# Editing a minibinder against a ZP domain-containing protein

The starting design is a 94-residue minibinder that lays its first strand alongside a strand of its target, a ZP domain-containing protein, with its second helix resting nearby.

Target sequence, possibly a single domain: MAAIISHGLSDCAHLKIVSVISSFDCDGNIMPLYVRIGGESLKIYNAYQADSTFNLLHFKCEIMDYDRVKPIKLTYHINDHRWSMPLQ

Starting design: EEEDVEEQVEKFLELFSPEGAEFFDEAFEALLSLADDEPETYIVINIPESEVENLDELEDAEDFTISKNEGYYVITIRLRLFLRLLRRRLRRRR

Predicted complex (target, then binder):
């Protein structure tokens, strides 16, 4: 049983922790650069921060799957210093 | 000193399994574009404990820190040091 919040069931119940390489600049801007999905390391071509919540930064990202660009979502957990993505 | 930084880089390289090292190599191109813009940028690497060996033995240093959270390492490295590490890997690969 993972640490699942129960009060708002729309938040963390369907997330998995993923490996990410990211950059943090001196202004505190965060940019995900690489993500590991299914054992493969995938370069992130475009990323921008979407709506944020109290402890979560949500990013809309694009990766290359073979020869096609695919959108993915990544979430940075500020208090845990970890990245997650939706289970799908 | 520069000698201390190089020792830390070599220790860092020795800690990664082949799978972890591959992850760094693929990040190299993205990081080159950042190096000209922000010399004070830090790279944060979140990697599963199972993909890295002996990282618990490495102590924090001026330009990098290592922490562990629920089966993942959180490695923070100054961009300048990280690029030096990647350049050394590229020279050995040739």

Binder Tyr42, Val44 and Asn46 pair through the backbone with target Phe24, Ser22 and Val20. From the helix, binder Phe23 meets target Tyr34 and Ser41, while on the third strand binder Tyr72 covers target Ile17 and Val18.

All structures and binding outcomes here come from a model, and none has been measured. Each design is compared with the parent sequence, the best so far, and its edits carry forward only if it ranks higher.

## F24Q/E38M/I47V

Is F24Q/E38M/I47V positive, negative or null for predicted affinity? Strongly negative. In the parent, binder Phe24 leans on target Ile21, binder Glu38 sits near the like-charged target Asp25, and binder Ile47 grazes target Ser19. The variant cannot be placed reliably. Losing the hydrophobic ring may outweigh any relief of charge repulsion, but the edits are not separated.

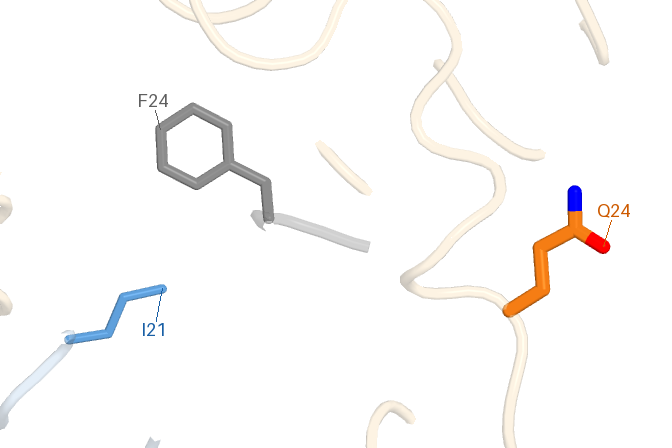
F24Q overlaid on the parent's pose near target Ile21, with the old side chain gray, the new one orange and target residues blue. Only one of the repeated predictions is pictured each time, with dashes for its possible hydrogen bonds; a bond that most other predictions lack is treated as absent in the text.

## V44I

How should V44I rank against the parent sequence in predicted binding? Far below it. Binder Val44 hydrogen-bonds to target Ser22 through its backbone and rests against target Phe24. With isoleucine, no dependable binding mode emerges, suggesting that an extra carbon fits awkwardly amid the paired strands.

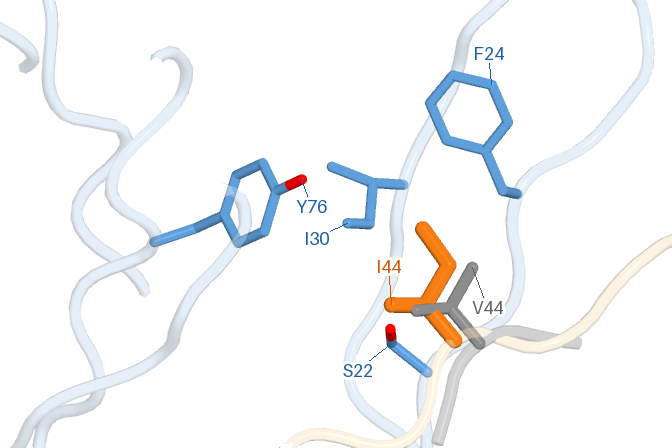
V44I with target Ser22, Phe24, Ile30 and Tyr76.

## Y72A

How is modelled binding affected by Y72A? Very negatively. Binder Tyr72 covers target Ile17 and Val18 and hydrogen-bonds to the Ile17 backbone. Alanine leaves the docking uncertain, probably because a methyl group cannot cover this hydrophobic patch.

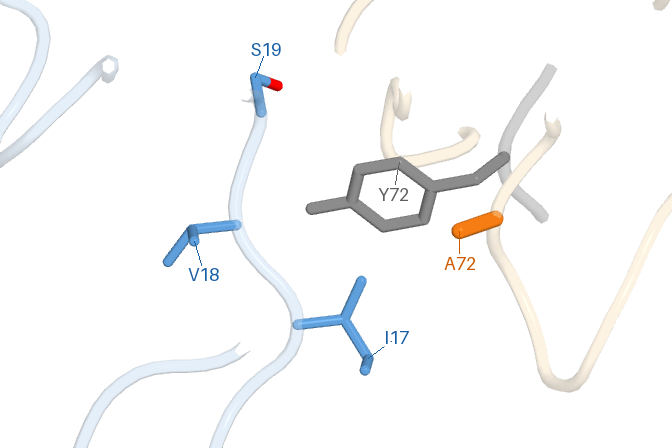
Y72A with target Ile17, Val18 and Ser19.

## F23Y

Does F23Y show enhanced predicted affinity over the parent sequence? No, greatly diminished. Binder Phe23 lies against target Tyr34 and Ser41, and the tyrosine version finds no convincing placement. The added hydroxyl may lack room or a hydrogen-bonding partner.

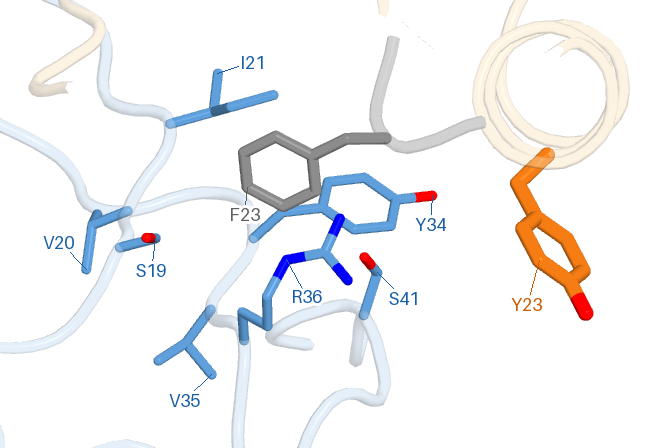
F23Y overlaid on the parent's pose, with target residues including Ile21, Tyr34, Arg36 and Ser41.

## I43S

How would you rate I43S for predicted affinity? Heavily negative. Binder Ile43, in the pairing strand, touches target Ser23. With serine the complex is no longer modelled with confidence, perhaps because a small polar residue supports the strand less well than a branched hydrophobic one.

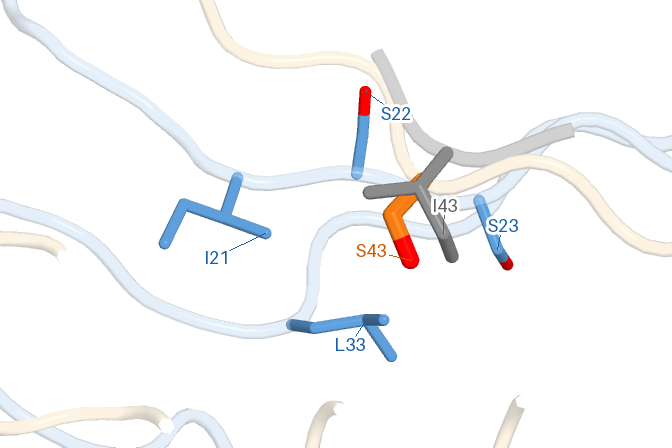
I43S with target Ile21, Ser22, Ser23 and Leu33.

## Y72W

Where should Y72W rank in predicted binding? Above the parent sequence, which it replaces. Binder Trp72 gives up tyrosine's hydrogen bond to target Ile17 but covers Ile17, Val18 and now Ser19. Elsewhere, binder Glu26 gains a salt bridge with target Lys43. Broad ring coverage seems to matter more here than the hydroxyl.

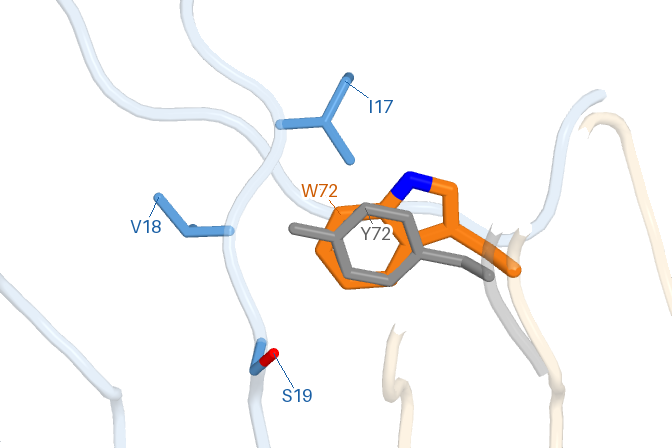
Y72W with target Ile17, Val18 and Ser19.

## F16L/E26D/W72Y

What does F16L/E26D/W72Y do to computed binding? It weakens it sharply, leaving no trustworthy pose. In the parent, binder Phe16 contacts target Ile21, Tyr34, Arg36 and Ser41, and binder Glu26 pairs with target Lys43. Both side chains shrink, and binder Trp72 reverts to the less favored tyrosine. That reversal probably contributes, though its share is unknown.

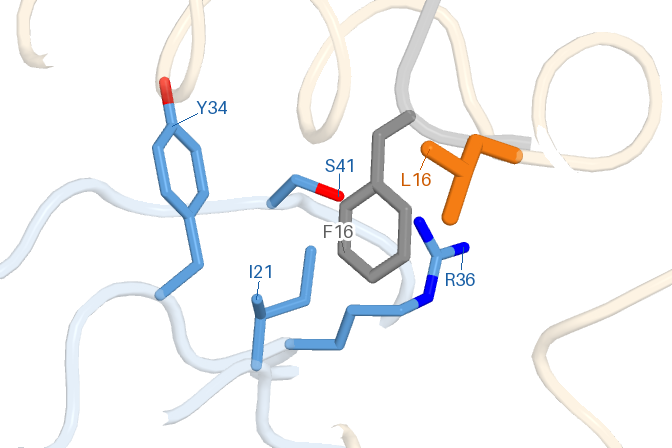
F16L overlaid on the parent's pose, with target Ile21, Tyr34, Arg36 and Ser41.

## G20I/F24L/I47N

Is predicted affinity enhanced by G20I/F24L/I47N? No, it is much reduced. In the parent, binder Gly20 has no lasting target contact, binder Phe24 brushes target Ile21 and Tyr34, and binder Ile47 skims target Ser19. Such light contacts do not explain why the variant fails to dock confidently. The edits might disturb the binder's own packing.

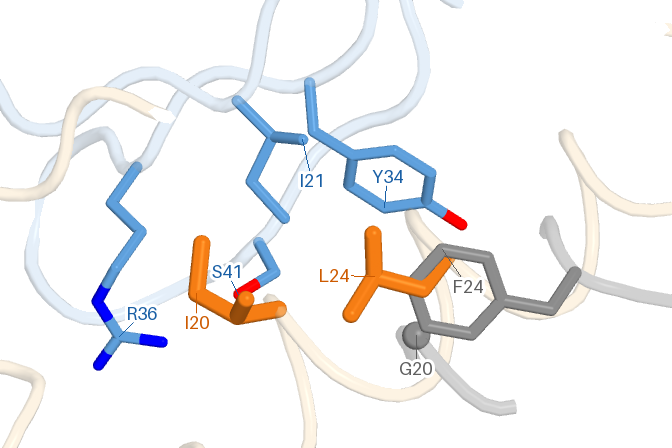
G20I and F24L overlaid on the parent's pose, with target Ile21, Tyr34, Arg36 and Ser41.

## T41V/N46Q/W72F

Does T41V/N46Q/W72F count as positive, negative or null for modelled affinity? Strongly negative, with no reliable placement. In the parent, binder Thr41 only skirts target Ser23 to Asp25, while binder Asn46 hydrogen-bonds to target Ser19, Val20 and His81. Glutamine may overreach the His81 backbone, and phenylalanine offers less surface than binder Trp72, but neither effect is isolated.

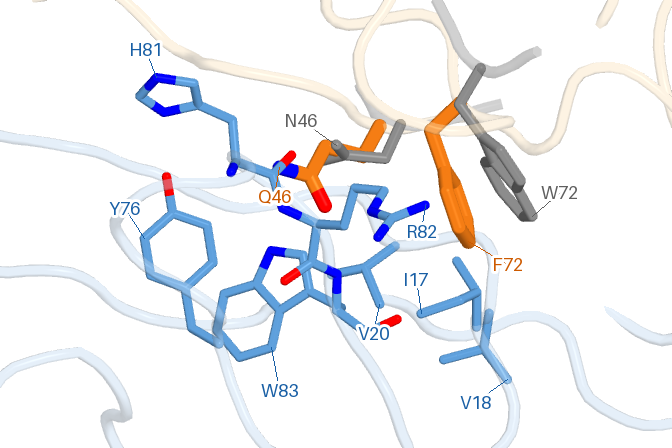
N46Q and W72F overlaid on the parent's pose, with target residues including Ile17, Val18, Val20 and His81.

## E40Y/I45M/N46S

How should E40Y/I45M/N46S rank in predicted binding? Below the parent sequence. Binder Tyr40 stays as peripheral as the glutamate, and binder Met45 keeps isoleucine's contact with target Ile21. Binder Ser46 retains its backbone bonds but misses target His81. Binder Trp72 reaches target Arg82, while binder Phe16 leaves target Ser41 and the salt bridge to target Lys43 disappears. No single edit can be blamed.

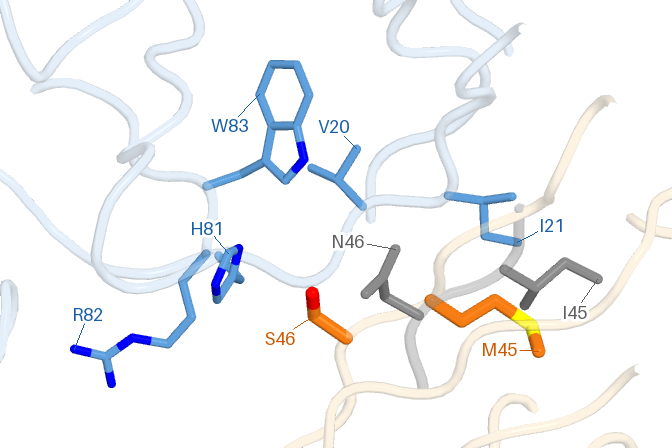
I45M and N46S with target Val20, Ile21, His81, Arg82 and Trp83.

## E40Q/T41I/W72H

How does computed binding respond to E40Q/T41I/W72H? Very negatively. Binder Gln40 and Ile41, like their predecessors, only graze the region around target Phe24. Binder His72 holds target Ile17 but loses Val18 and Ser19. The bridge to target Lys43 also goes, though binder Val44 and Asn46 gain contacts with target Ser22 and Trp83. The smaller, more polar ring is a plausible but unproven cause.

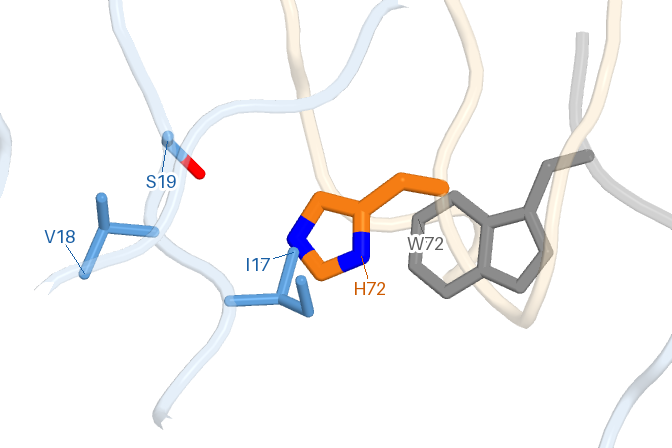
W72H with target Ile17, Val18 and Ser19, the old binder overlaid on the new pose.

## E51D

Does E51D show enhanced predicted affinity? Yes, and it becomes the parent sequence. Binder Glu51, salt-bridged to target Arg36 at the start, scarcely reaches it in the tryptophan-bearing parent. Asp51 restores the bridge, perhaps because its shorter side chain holds the charge in a better position. Binder Glu19 also bonds to Arg36 through the backbone, and binder Phe23 gains target Ser19 and Ile21, while binder Phe16 withdraws from target Ile21, Arg36 and Ser41.

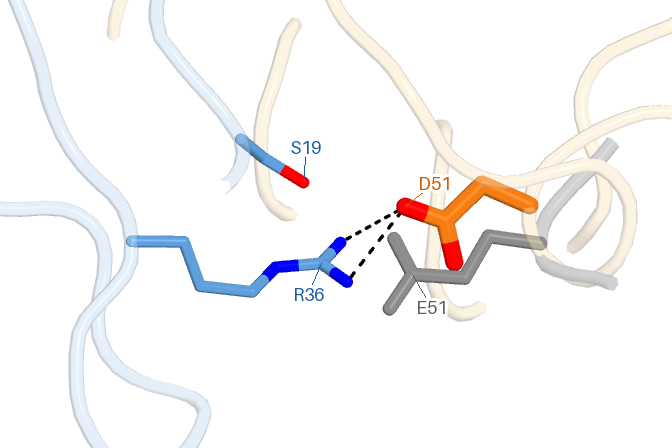
E51D with target Ser19 and Arg36.

## L13F/E26D/T41L

How would you rate L13F/E26D/T41L for predicted affinity? Positive, so all three edits carry forward. Binder position 13 has no stable target contact before or after. Binder Asp26 trades glutamate's contact with target Ser41 for a backbone hydrogen bond to target Tyr34, and binder Leu41 settles against target Asp25, which threonine only brushed.

Binder Phe23 gains a backbone bond to target Ser41, while binder Glu19, Glu40 and Ile43 lose their contacts with target Arg36, Cys26 and Ser23. The helix may sit better, but the credit belongs to the set: E26D also appears in the poorly ranked F16L/E26D/W72Y.

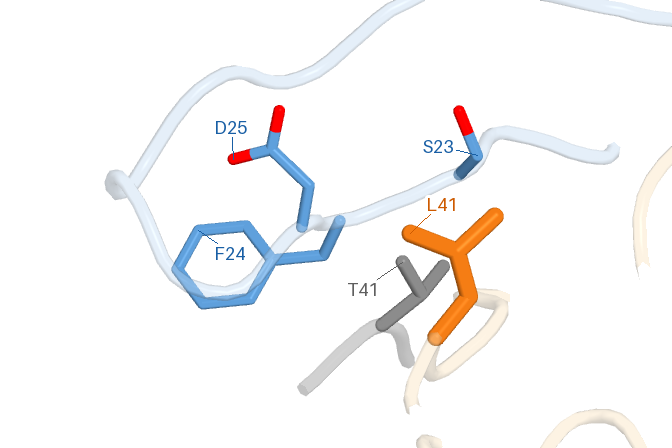
T41L with target Ser23, Phe24 and Asp25.

## E70G

Where should E70G rank in modelled binding? About level with the parent sequence, which stays. Binder Glu70 forms a salt bridge with target Arg82, whereas glycine hardly touches it. This loop bridge appears dispensable, possibly because water competes for both charges.

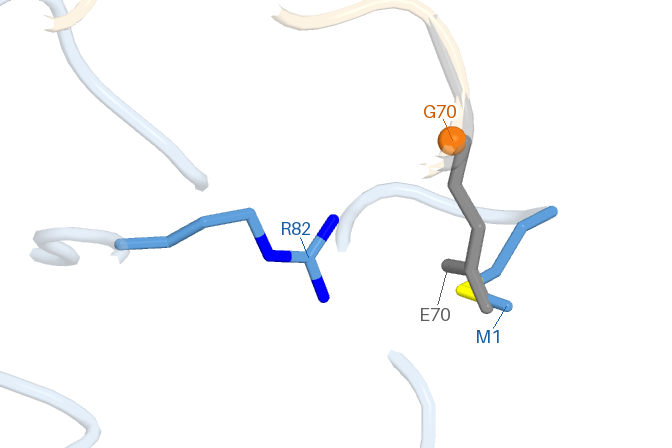
E70G with target Met1 and Arg82.

## V44I

How is predicted binding affected by V44I in the present parent? Negatively. Binder Ile44 keeps the bonds to target Ser22 and adds contact with target Phe24. Binder Glu19, Asp26 and Ala30 gain contacts with target Arg36, Ser41 and Lys43, but binder Phe23 loses its bond to Ser41. The extra bulk may nudge the binder out of its preferred seat, so added contact need not help.

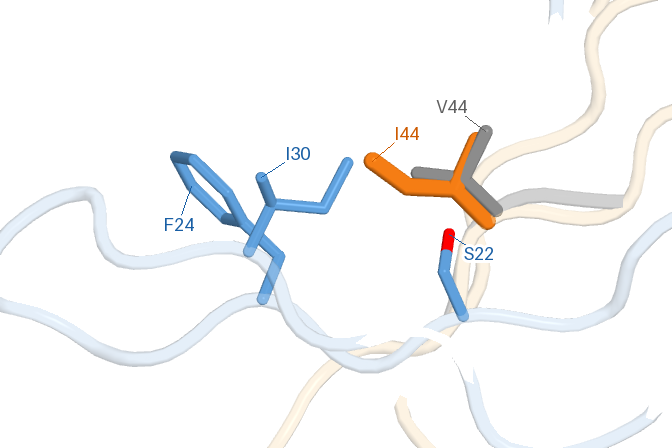
V44I with target Ser22, Phe24 and Ile30.

## E1N/V44I/N46S

Is computed affinity enhanced by E1N/V44I/N46S? No, greatly diminished. Binder position 1 stays clear of the target, and binder Ser46 keeps asparagine's bonds to target Val20 and His81. Binder Ile44 again meets target Phe24, with similar helix shifts and the same lost bond to target Ser41. The drop exceeds that of V44I alone, suggesting a further cost from the other edits.

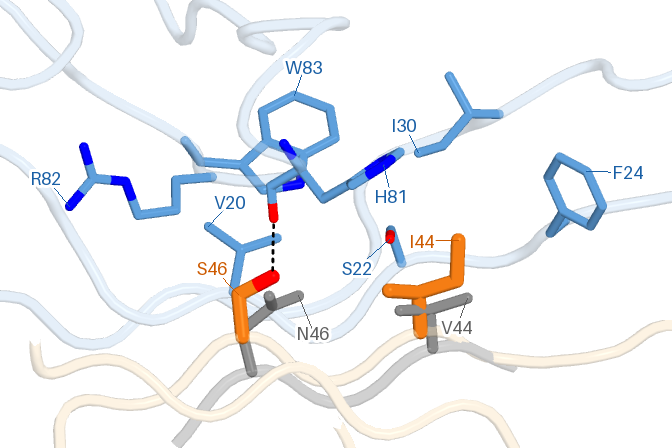
V44I and N46S with target residues including Val20, Ser22, Phe24 and His81.

## N46S

Is N46S alone positive, negative or null for predicted affinity? Strongly negative. Like the asparagine, binder Ser46 pairs with target Val20 and bonds to the backbone of target His81, so the contacts do not explain the loss. The amide may offer a fit that the shorter hydroxyl cannot match.

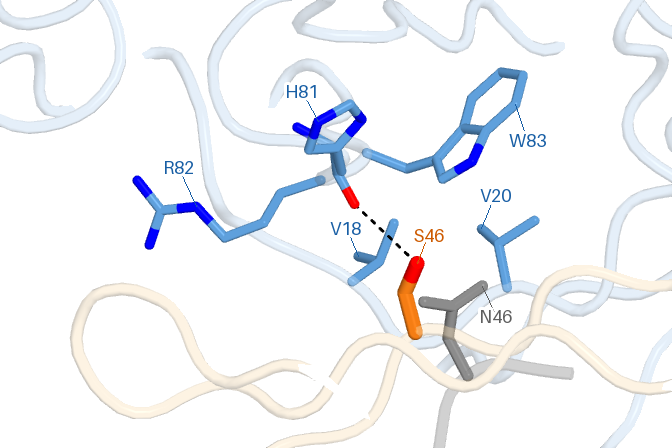
N46S with target Val18, Val20, His81, Arg82 and Trp83.

## What the target wants from a binder

The best design carries L13F/E26D/T41L/E51D/Y72W. It ranks far above the start in predicted binding, with a confidently modelled interface.

Final sequence: EEEDVEEQVEKFFELFSPEGAEFFDDAFEALLSLADDEPELYIVINIPESDVENLDELEDAEDFTISKNEGWYVITIRLRLFLRLLRRRLRRRR

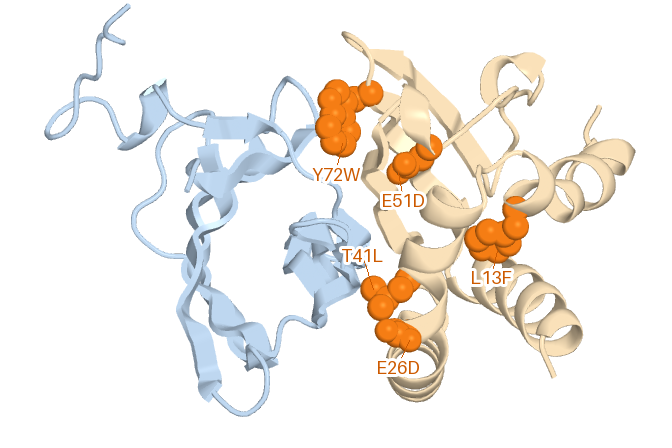
The whole final complex, with the target pale blue, the binder pale orange and side chains that differ from the start as orange spheres.

The predictions favor a binder strand whose positions 42, 44 and 46 pair with target Phe24, Ser22 and Val20. Along it, they prefer branched, hydrophobic Ile43, compact Val44 and the amide of Asn46, which reaches the backbone of target His81.

Aromatic side chains flank that strand. Binder Phe23 nestles among target residues including Ile21, Tyr34 and Arg36, and binder Trp72 spreads over target Ile17 to Ser19 and reaches Arg82. At the edges, the predictions favor the short acid Asp51 facing target Arg36, while the binder's bridge to target Arg82 seems optional. Binder Phe13, Asp26 and Leu41 are supported only as a group.

On this computed evidence, avoid a hydroxyl on the binder's ring at position 23, extra bulk at 44, serine at 43 or 46, and anything smaller than tryptophan at 72.